Substitutions in a nanobody against a MoaF-like protein

The starting design is a nanobody modelled against strands and loops of a MoaF-like domain-containing protein from Bacteroidota. All structures and binding effects here are computed, not measured.

Target: MDKYRNPIFSCLMAVIFWNCSPNSSPKSEGLISKTLEYDYGESVYHLTIESDSTLHWTAVQGTEKGLQGREIYRANWISKDKLFITWGEENGTGVSQVLDFEKGKVFNHLLFGRELYAGEGSIKIVKDSL

Starting nanobody: QVQLVESGGGLVQPGGSLRLSCAASGFTLEYWNVNWYRQVPGQGLEWVTSIHRFGGINYADSVKGRFTVSRDNPKSTVSLQMNSLKPEDTGVYYCMAGLPYMSGNEHWGQGTQVTVSS

Modelled complex:
């Protein structure tokens, strides 16, 4: 939780010394410490939301099995059950996804330079036994 | 236009060596995982090795210590050095480029024949 929340100015131009428009709800609220399983068919990944800004992923099936990374991400709920999440990887790859928890779908875009690739898969929350 | 082209196959005696090359065009190979598969007569497609977009390498147990994969991103190539070749290494070798976090965007080469025989 961000303890430096600024009050809403509501932009009514009242004499308020705080920010006018505090940020919306936490970017990944409800998913912290959860692990998501992404199933693209031959490729399967597990992704754990570690905090409001970090995630860890592991390839658990497919040709890059065993590869992993920890990333800084940005995310916003775009509806009650759809999350827009984006991170960059160390080789300059941009990853943007819409996670549709109602339909159990992920819509994935990869960006590197002017090259763009789109794909989709299935997602579910994998219950952590901790 | 997107292409992967394998080269360097041929006939070689047991214990010999070959170096295969996989040349990419029409896309930036640096961001892709590159895999070698082989089609062995009478068998399905067998995974041989992968060289990942971050430089990690995995080998099938049957080729560890004999095969070495490498990538040269500026030249858009991946190479497979095959040493101590055995008759059971005979097959058509394919390179494949794949992206993380999706399916259906794989690029496959047409294959190159490797024959290990006296």

Numbering is sequential along each chain, not an antibody scheme. The nanobody's CDR3 lies against the target's Tyr40, Tyr45, Leu110 and Tyr117, its CDR2 meets the target's Glu64 and Glu89, and its CDR1 reaches the target's Phe112 and Glu115. Each variant carries substitutions in the current lead, initially this design, and is compared with it.

With proline in place of Ser103 in CDR3, the first variant ranks worse and is dropped. Serine hydrogen-bonds to the backbone of the target's Tyr40. Proline rests against that residue but cannot donate a hydrogen bond, and its rigidity may explain why the neighboring Leu99 and Pro100 leave the target's Leu110.

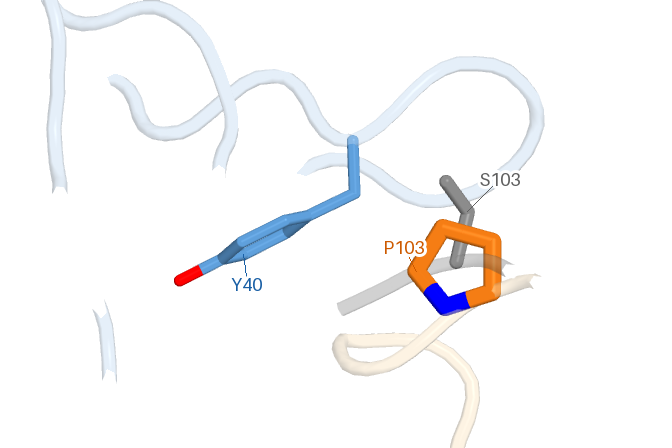
Proline (orange) in place of Ser103 (gray), beside the target's Tyr40 (blue). These views use one predicted model apiece and draw its polar contacts as dashes; some don't hold up in repeat predictions, and the text doesn't count them.

Isoleucine in place of Ser50 in CDR2 and glycine in place of Met102 in CDR3 are together predicted to boost binding. Isoleucine settles against the target's Thr63, which serine only grazes. Glycine gives up methionine's packing along the target's Leu110 and Tyr117 to Gly119, perhaps relieving crowding. Neither can be credited alone, and both enter the current lead.

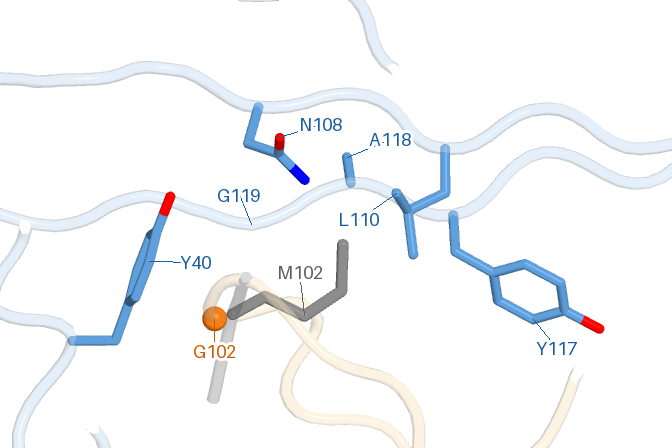
Glycine in place of Met102, near the target's Leu110, Tyr117, Ala118 and Gly119.

Lysine in place of Asn33 in CDR1, with phenylalanine in place of Tyr101 in CDR3, ranks far worse. Asparagine hydrogen-bonds to the target's Glu64, and tyrosine to its Glu89. Phenylalanine lacks tyrosine's hydroxyl, but the variant cannot be placed reliably on the target, so the cause stays open.

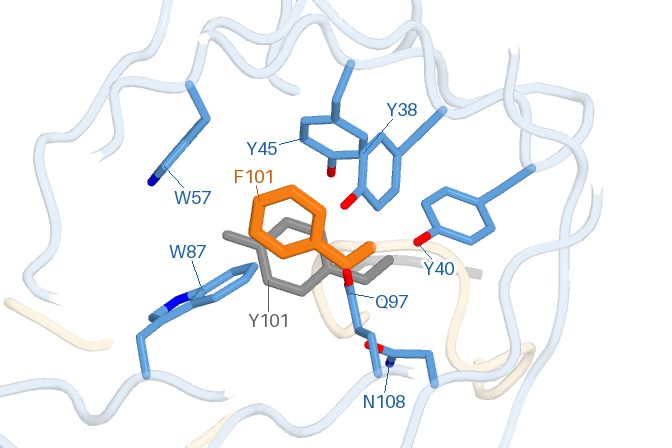
Phenylalanine in place of Tyr101, with the target's Tyr40, Tyr45 and Trp87.

Tryptophan in place of both Phe54 in CDR2 and Tyr101 is computed to be unfavorable. At 54, the larger ring keeps the target's Trp57 and Glu89 but loses Leu67, Glu90 and Asn91. At 101, it reaches further among the target's aromatics but forfeits the Glu89 hydrogen bond and Leu110 contact. Either loss could matter.

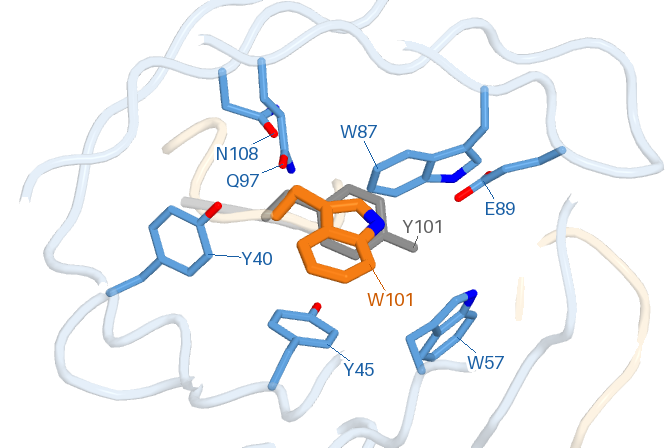
Tryptophan in place of Tyr101, among the target's Tyr40, Tyr45, Trp57 and Trp87.

With leucine in place of both Trp32 in CDR1 and Phe54, computed binding goes down sharply. Position 32 trades the target's Tyr117 for Phe112, while 54 loses the target's Glu89 and Glu90. The smaller side chains may cover this surface less well.

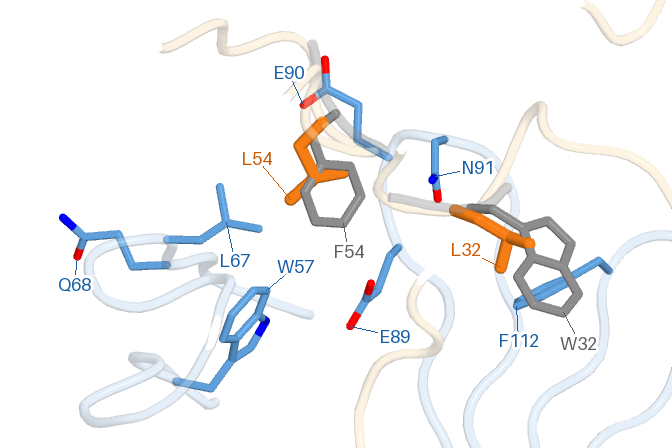
Leucine in place of Trp32 and Phe54, near the target's Trp57, Leu67, Asn91 and Phe112.

Threonine in place of His52 in CDR2 ranks better and joins the current lead. Both side chains touch the target's Leu67, so the gain may be indirect. With the smaller residue here, the nanobody's Tyr101 gains contact with the target's Trp87 and a backbone hydrogen bond to Tyr45, while its Ser103 bonds to the target's Asn108.

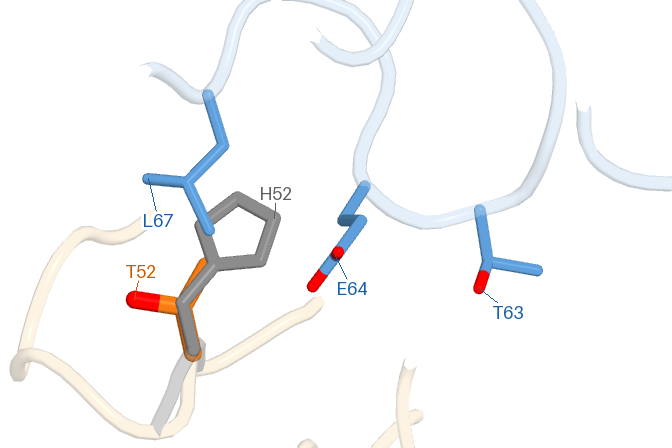
Threonine in place of His52, near the target's Thr63, Glu64 and Leu67.

Glutamate in place of Gly98 and methionine in place of Gly102, both in CDR3, are predicted to diminish binding greatly. Glutamate adds a hydrogen bond to the target's Thr63, and methionine again lies along its Leu110 and Tyr117. Yet the nanobody's Tyr101 loses the target's Trp87, suggesting that the added bulk displaces the loop.

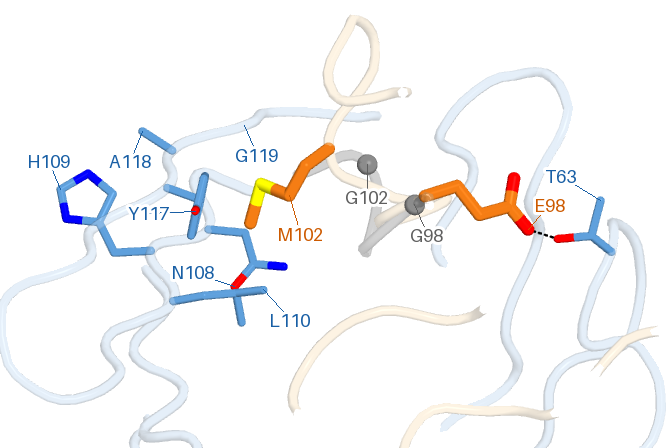
Glutamate in place of Gly98 and methionine in place of Gly102, with the target's Thr63, Leu110 and Tyr117.

Isoleucine in place of Leu99 in CDR3 is computed to be unfavorable. Both meet the target's Leu110, Phe112 and Tyr117, but isoleucine branches closer to the backbone. That may nudge the loop, since the nanobody's Tyr101 and Ser103 lose the target's Trp87 and Asn108, respectively.

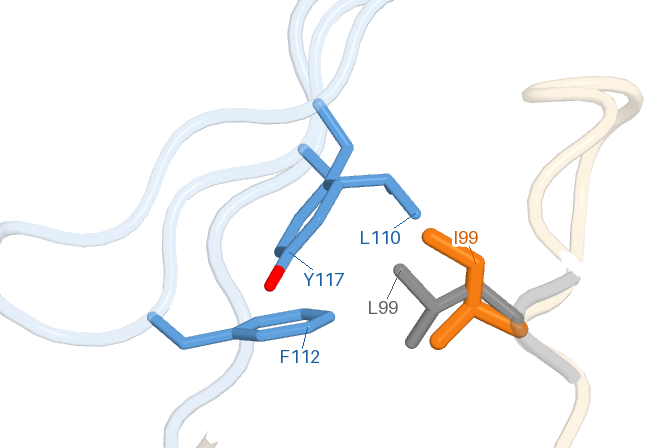
Isoleucine in place of Leu99, against the target's Leu110, Phe112 and Tyr117.

The variant with isoleucine in place of both Thr52 and Tyr101 ranks far worse. Position 52 still touches the target's Leu67, but the nanobody shifts, and 101 abandons the target's Tyr45, Trp87, Glu89 and Val95 for the strand around Ala118. An aliphatic side chain seems a poor match for tyrosine's aromatic pocket.

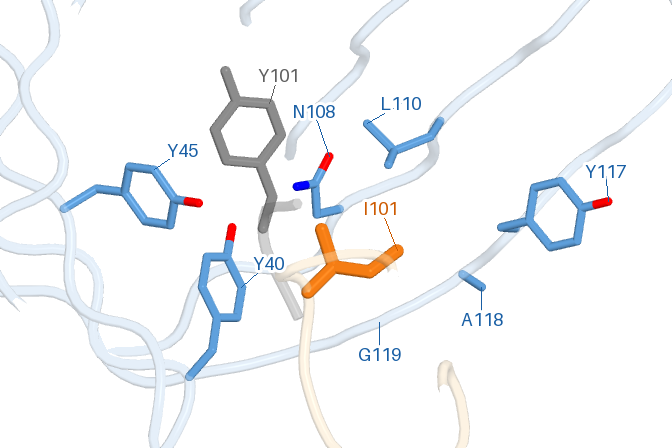
Isoleucine in place of Tyr101, near the target's Tyr40, Leu110 and Ala118.

With tyrosine in place of Phe54 and phenylalanine in place of Leu99, computed binding goes down steeply. Tyrosine hydrogen-bonds to the target's Glu89 and Asn91 but leaves Trp57 and Leu67. Phenylalanine keeps leucine's partners, although the nanobody's Tyr101 again loses the target's Trp87. The new hydrogen bonds evidently do not compensate.

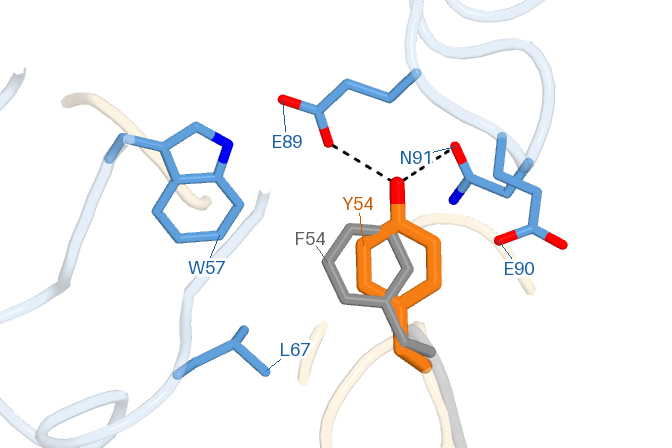
Tyrosine in place of Phe54, with the target's Trp57, Leu67, Glu89 and Asn91.

Valine in place of Thr28 and lysine in place of Tyr31, both in CDR1, leave computed binding about level, and neither is kept. Valine loses threonine's hydrogen bonds to the target's Glu115. Lysine preserves contact with the target's Phe112 and bonds to the Asn91 backbone. Either this edge is tolerant or the effects cancel.

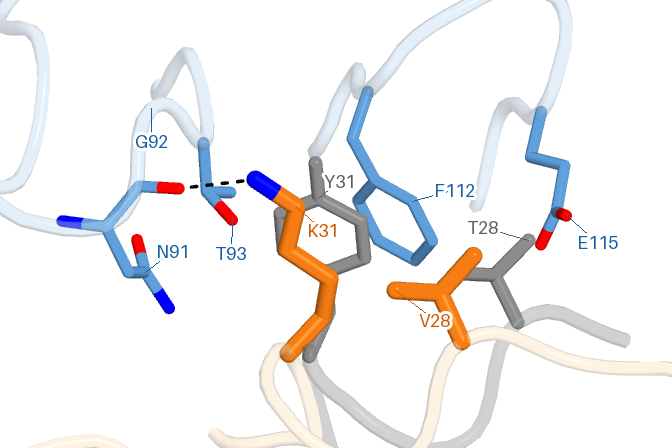
Valine in place of Thr28 and lysine in place of Tyr31, near the target's Asn91, Phe112 and Glu115.

Serine in place of Arg53 in CDR2, with glutamate in place of Tyr101, is computed to be highly unfavorable. Arginine's salt bridges to the target's Glu64 and Glu89 give way to a hydrogen bond with Asn91. Of tyrosine's partners, glutamate retains only the target's Tyr40. Removing a positive charge and adding a negative one probably suits this acidic surface badly.

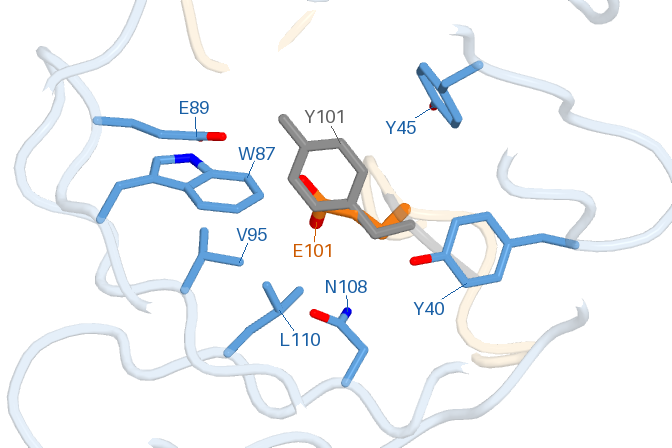
Glutamate in place of Tyr101, with the target's Tyr40, Tyr45, Trp87 and Glu89.

Phenylalanine in place of Leu99, this time alone, ranks far worse. The ring keeps the target's Leu110 and Tyr117 but loses Phe112, and the nanobody's Pro100, Tyr101 and Ser103 all shed contacts. This substitution could therefore explain the earlier drop alongside Tyr54, and the site appears sensitive to shape.

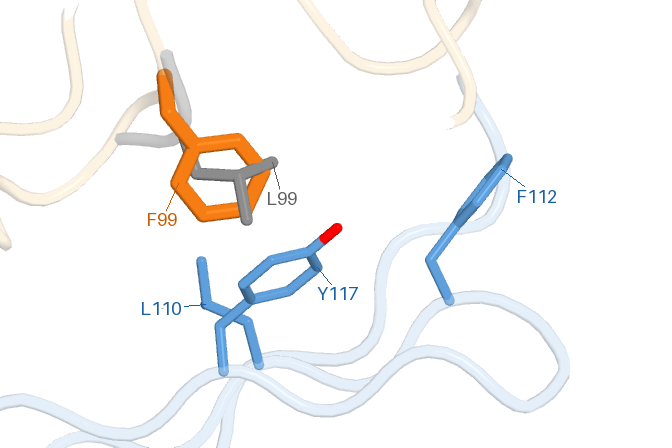
Phenylalanine in place of Leu99, beside the target's Leu110, Phe112 and Tyr117.

Leucine in place of Phe54, with glutamate in place of Gly102, ranks about the same and is not kept. Leucine retains only the target's Asn91, while glutamate, like glycine, hardly meets the target. A ring at 54 thus seems dispensable, which casts suspicion on Leu32 in the earlier double-leucine variant, although the backgrounds differ.

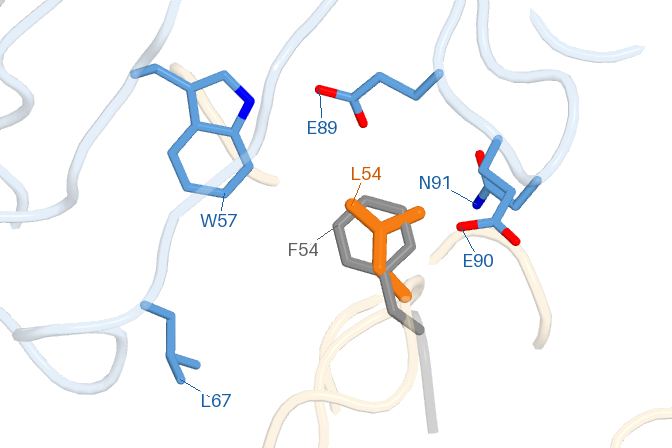
Leucine in place of Phe54, with the target's Trp57, Leu67 and Asn91.

Arginine in place of Thr28 and methionine in place of Phe54 are predicted to boost binding, and both pass into the current lead. Arginine only brushes the target's Glu115, losing threonine's hydrogen bonds, and methionine keeps just the target's Glu90 and Asn91. Meanwhile the nanobody's Trp47 and Ile50 gain the target's Thr63, and its Thr52 gains Glu64. This reseating also occurs in a variant that ranks level, so the contacts do not fully explain the gain.

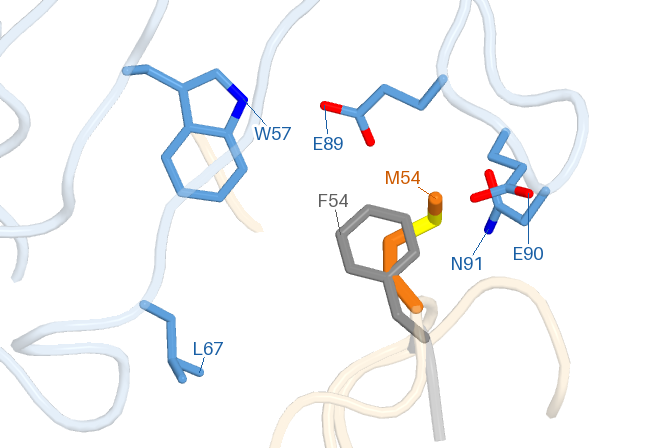
Methionine in place of Phe54, near the target's Glu89, Glu90 and Asn91.

With tryptophan in place of both Arg28 and Tyr101, computed binding is essentially unchanged, and the current lead stays. Trp28 rests on the target's Phe112 and Gly113. Trp101 loses the hydrogen bond to the target's Glu89 but reaches its Tyr38, Leu47 and Trp57. The pocket appears able to hold a larger ring, with no net benefit in this pairing.

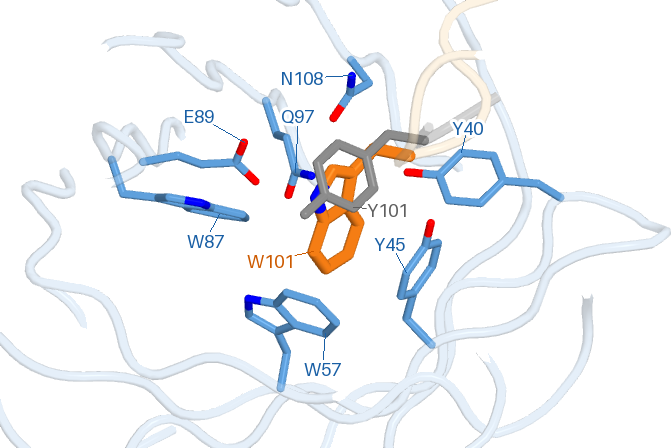
Tryptophan in place of Tyr101, among the target's Tyr40, Tyr45, Trp57 and Trp87.

Phenylalanine in place of Tyr31 is computed to be roughly neutral and is not adopted. The ring keeps the target's Asn91 and Phe112 and adds Gly92, so the hydroxyl seems to contribute little.

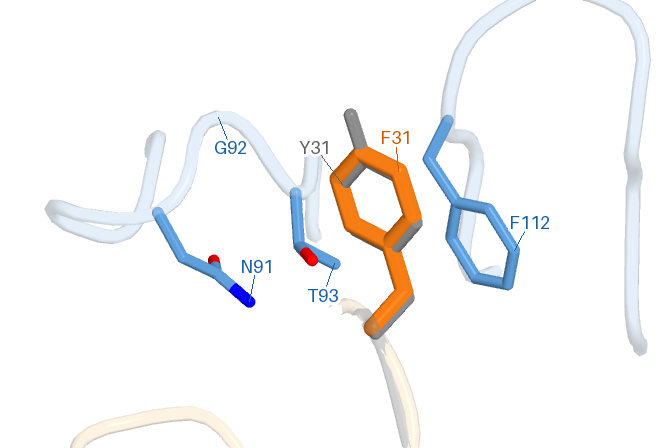
Phenylalanine in place of Tyr31, with the target's Asn91, Gly92 and Phe112.

Proline in place of Ser103, now in the current lead, ranks worse. Serine only skims the target here, and proline makes no lasting contact. However, the nanobody's Arg53 loses its salt bridge to the target's Glu64, and its Leu99 loses the target's Phe112. Since proline costs even without serine's original hydrogen bond at stake, backbone restriction is a likely cause.

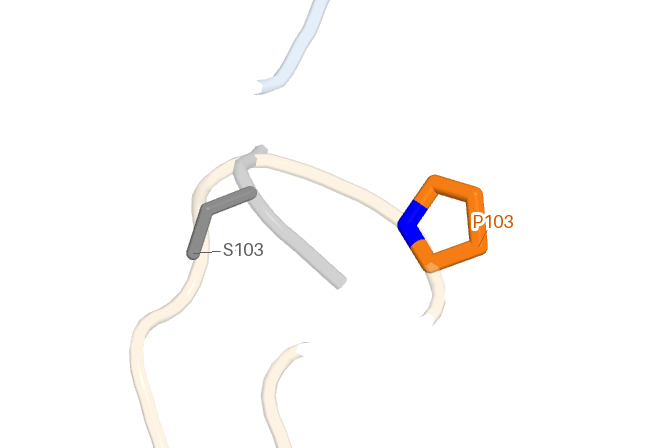
Proline in place of Ser103, with the previous nanobody overlaid on the new pose and no target residue near enough to draw.

The best design overall carries Arg28, Ile50, Thr52, Met54 and Gly102. It ranks far better than the start, and its interface is predicted with confidence.

Final nanobody: QVQLVESGGGLVQPGGSLRLSCAASGFRLEYWNVNWYRQVPGQGLEWVTIITRMGGINYADSVKGRFTVSRDNPKSTVSLQMNSLKPEDTGVYYCMAGLPYGSGNEHWGQGTQVTVSS

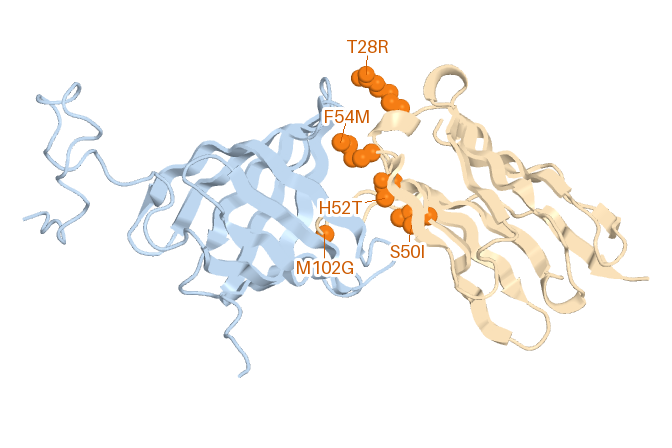
The final complex, with the target pale blue, the nanobody pale orange and substituted side chains as orange spheres.

For this target, the predictions favor an aromatic residue at nanobody position 101, preferably tyrosine, which lies among the target's Tyr40, Tyr45 and Trp87 and hydrogen-bonds to Glu89. They favor leucine at 99 against the target's Leu110, Phe112 and Tyr117, ahead of isoleucine or phenylalanine. The nanobody's Arg53, bridging the target's Glu64 and Glu89, and its Trp32, against the target's Tyr117, look worth preserving, though each is only changed in a pair.

Around this core, the predictions favor threonine over histidine at 52 and, as parts of pairs, isoleucine at 50 against the target's Thr63, glycine at 102, arginine at 28 and methionine at 54. Positions 28 and 31 appear tolerant. The predictions argue against proline at 103 and, less directly, against aliphatic or acidic residues at 101 and added bulk at 98 and 102 together. New contacts seem to help little when they unseat CDR3.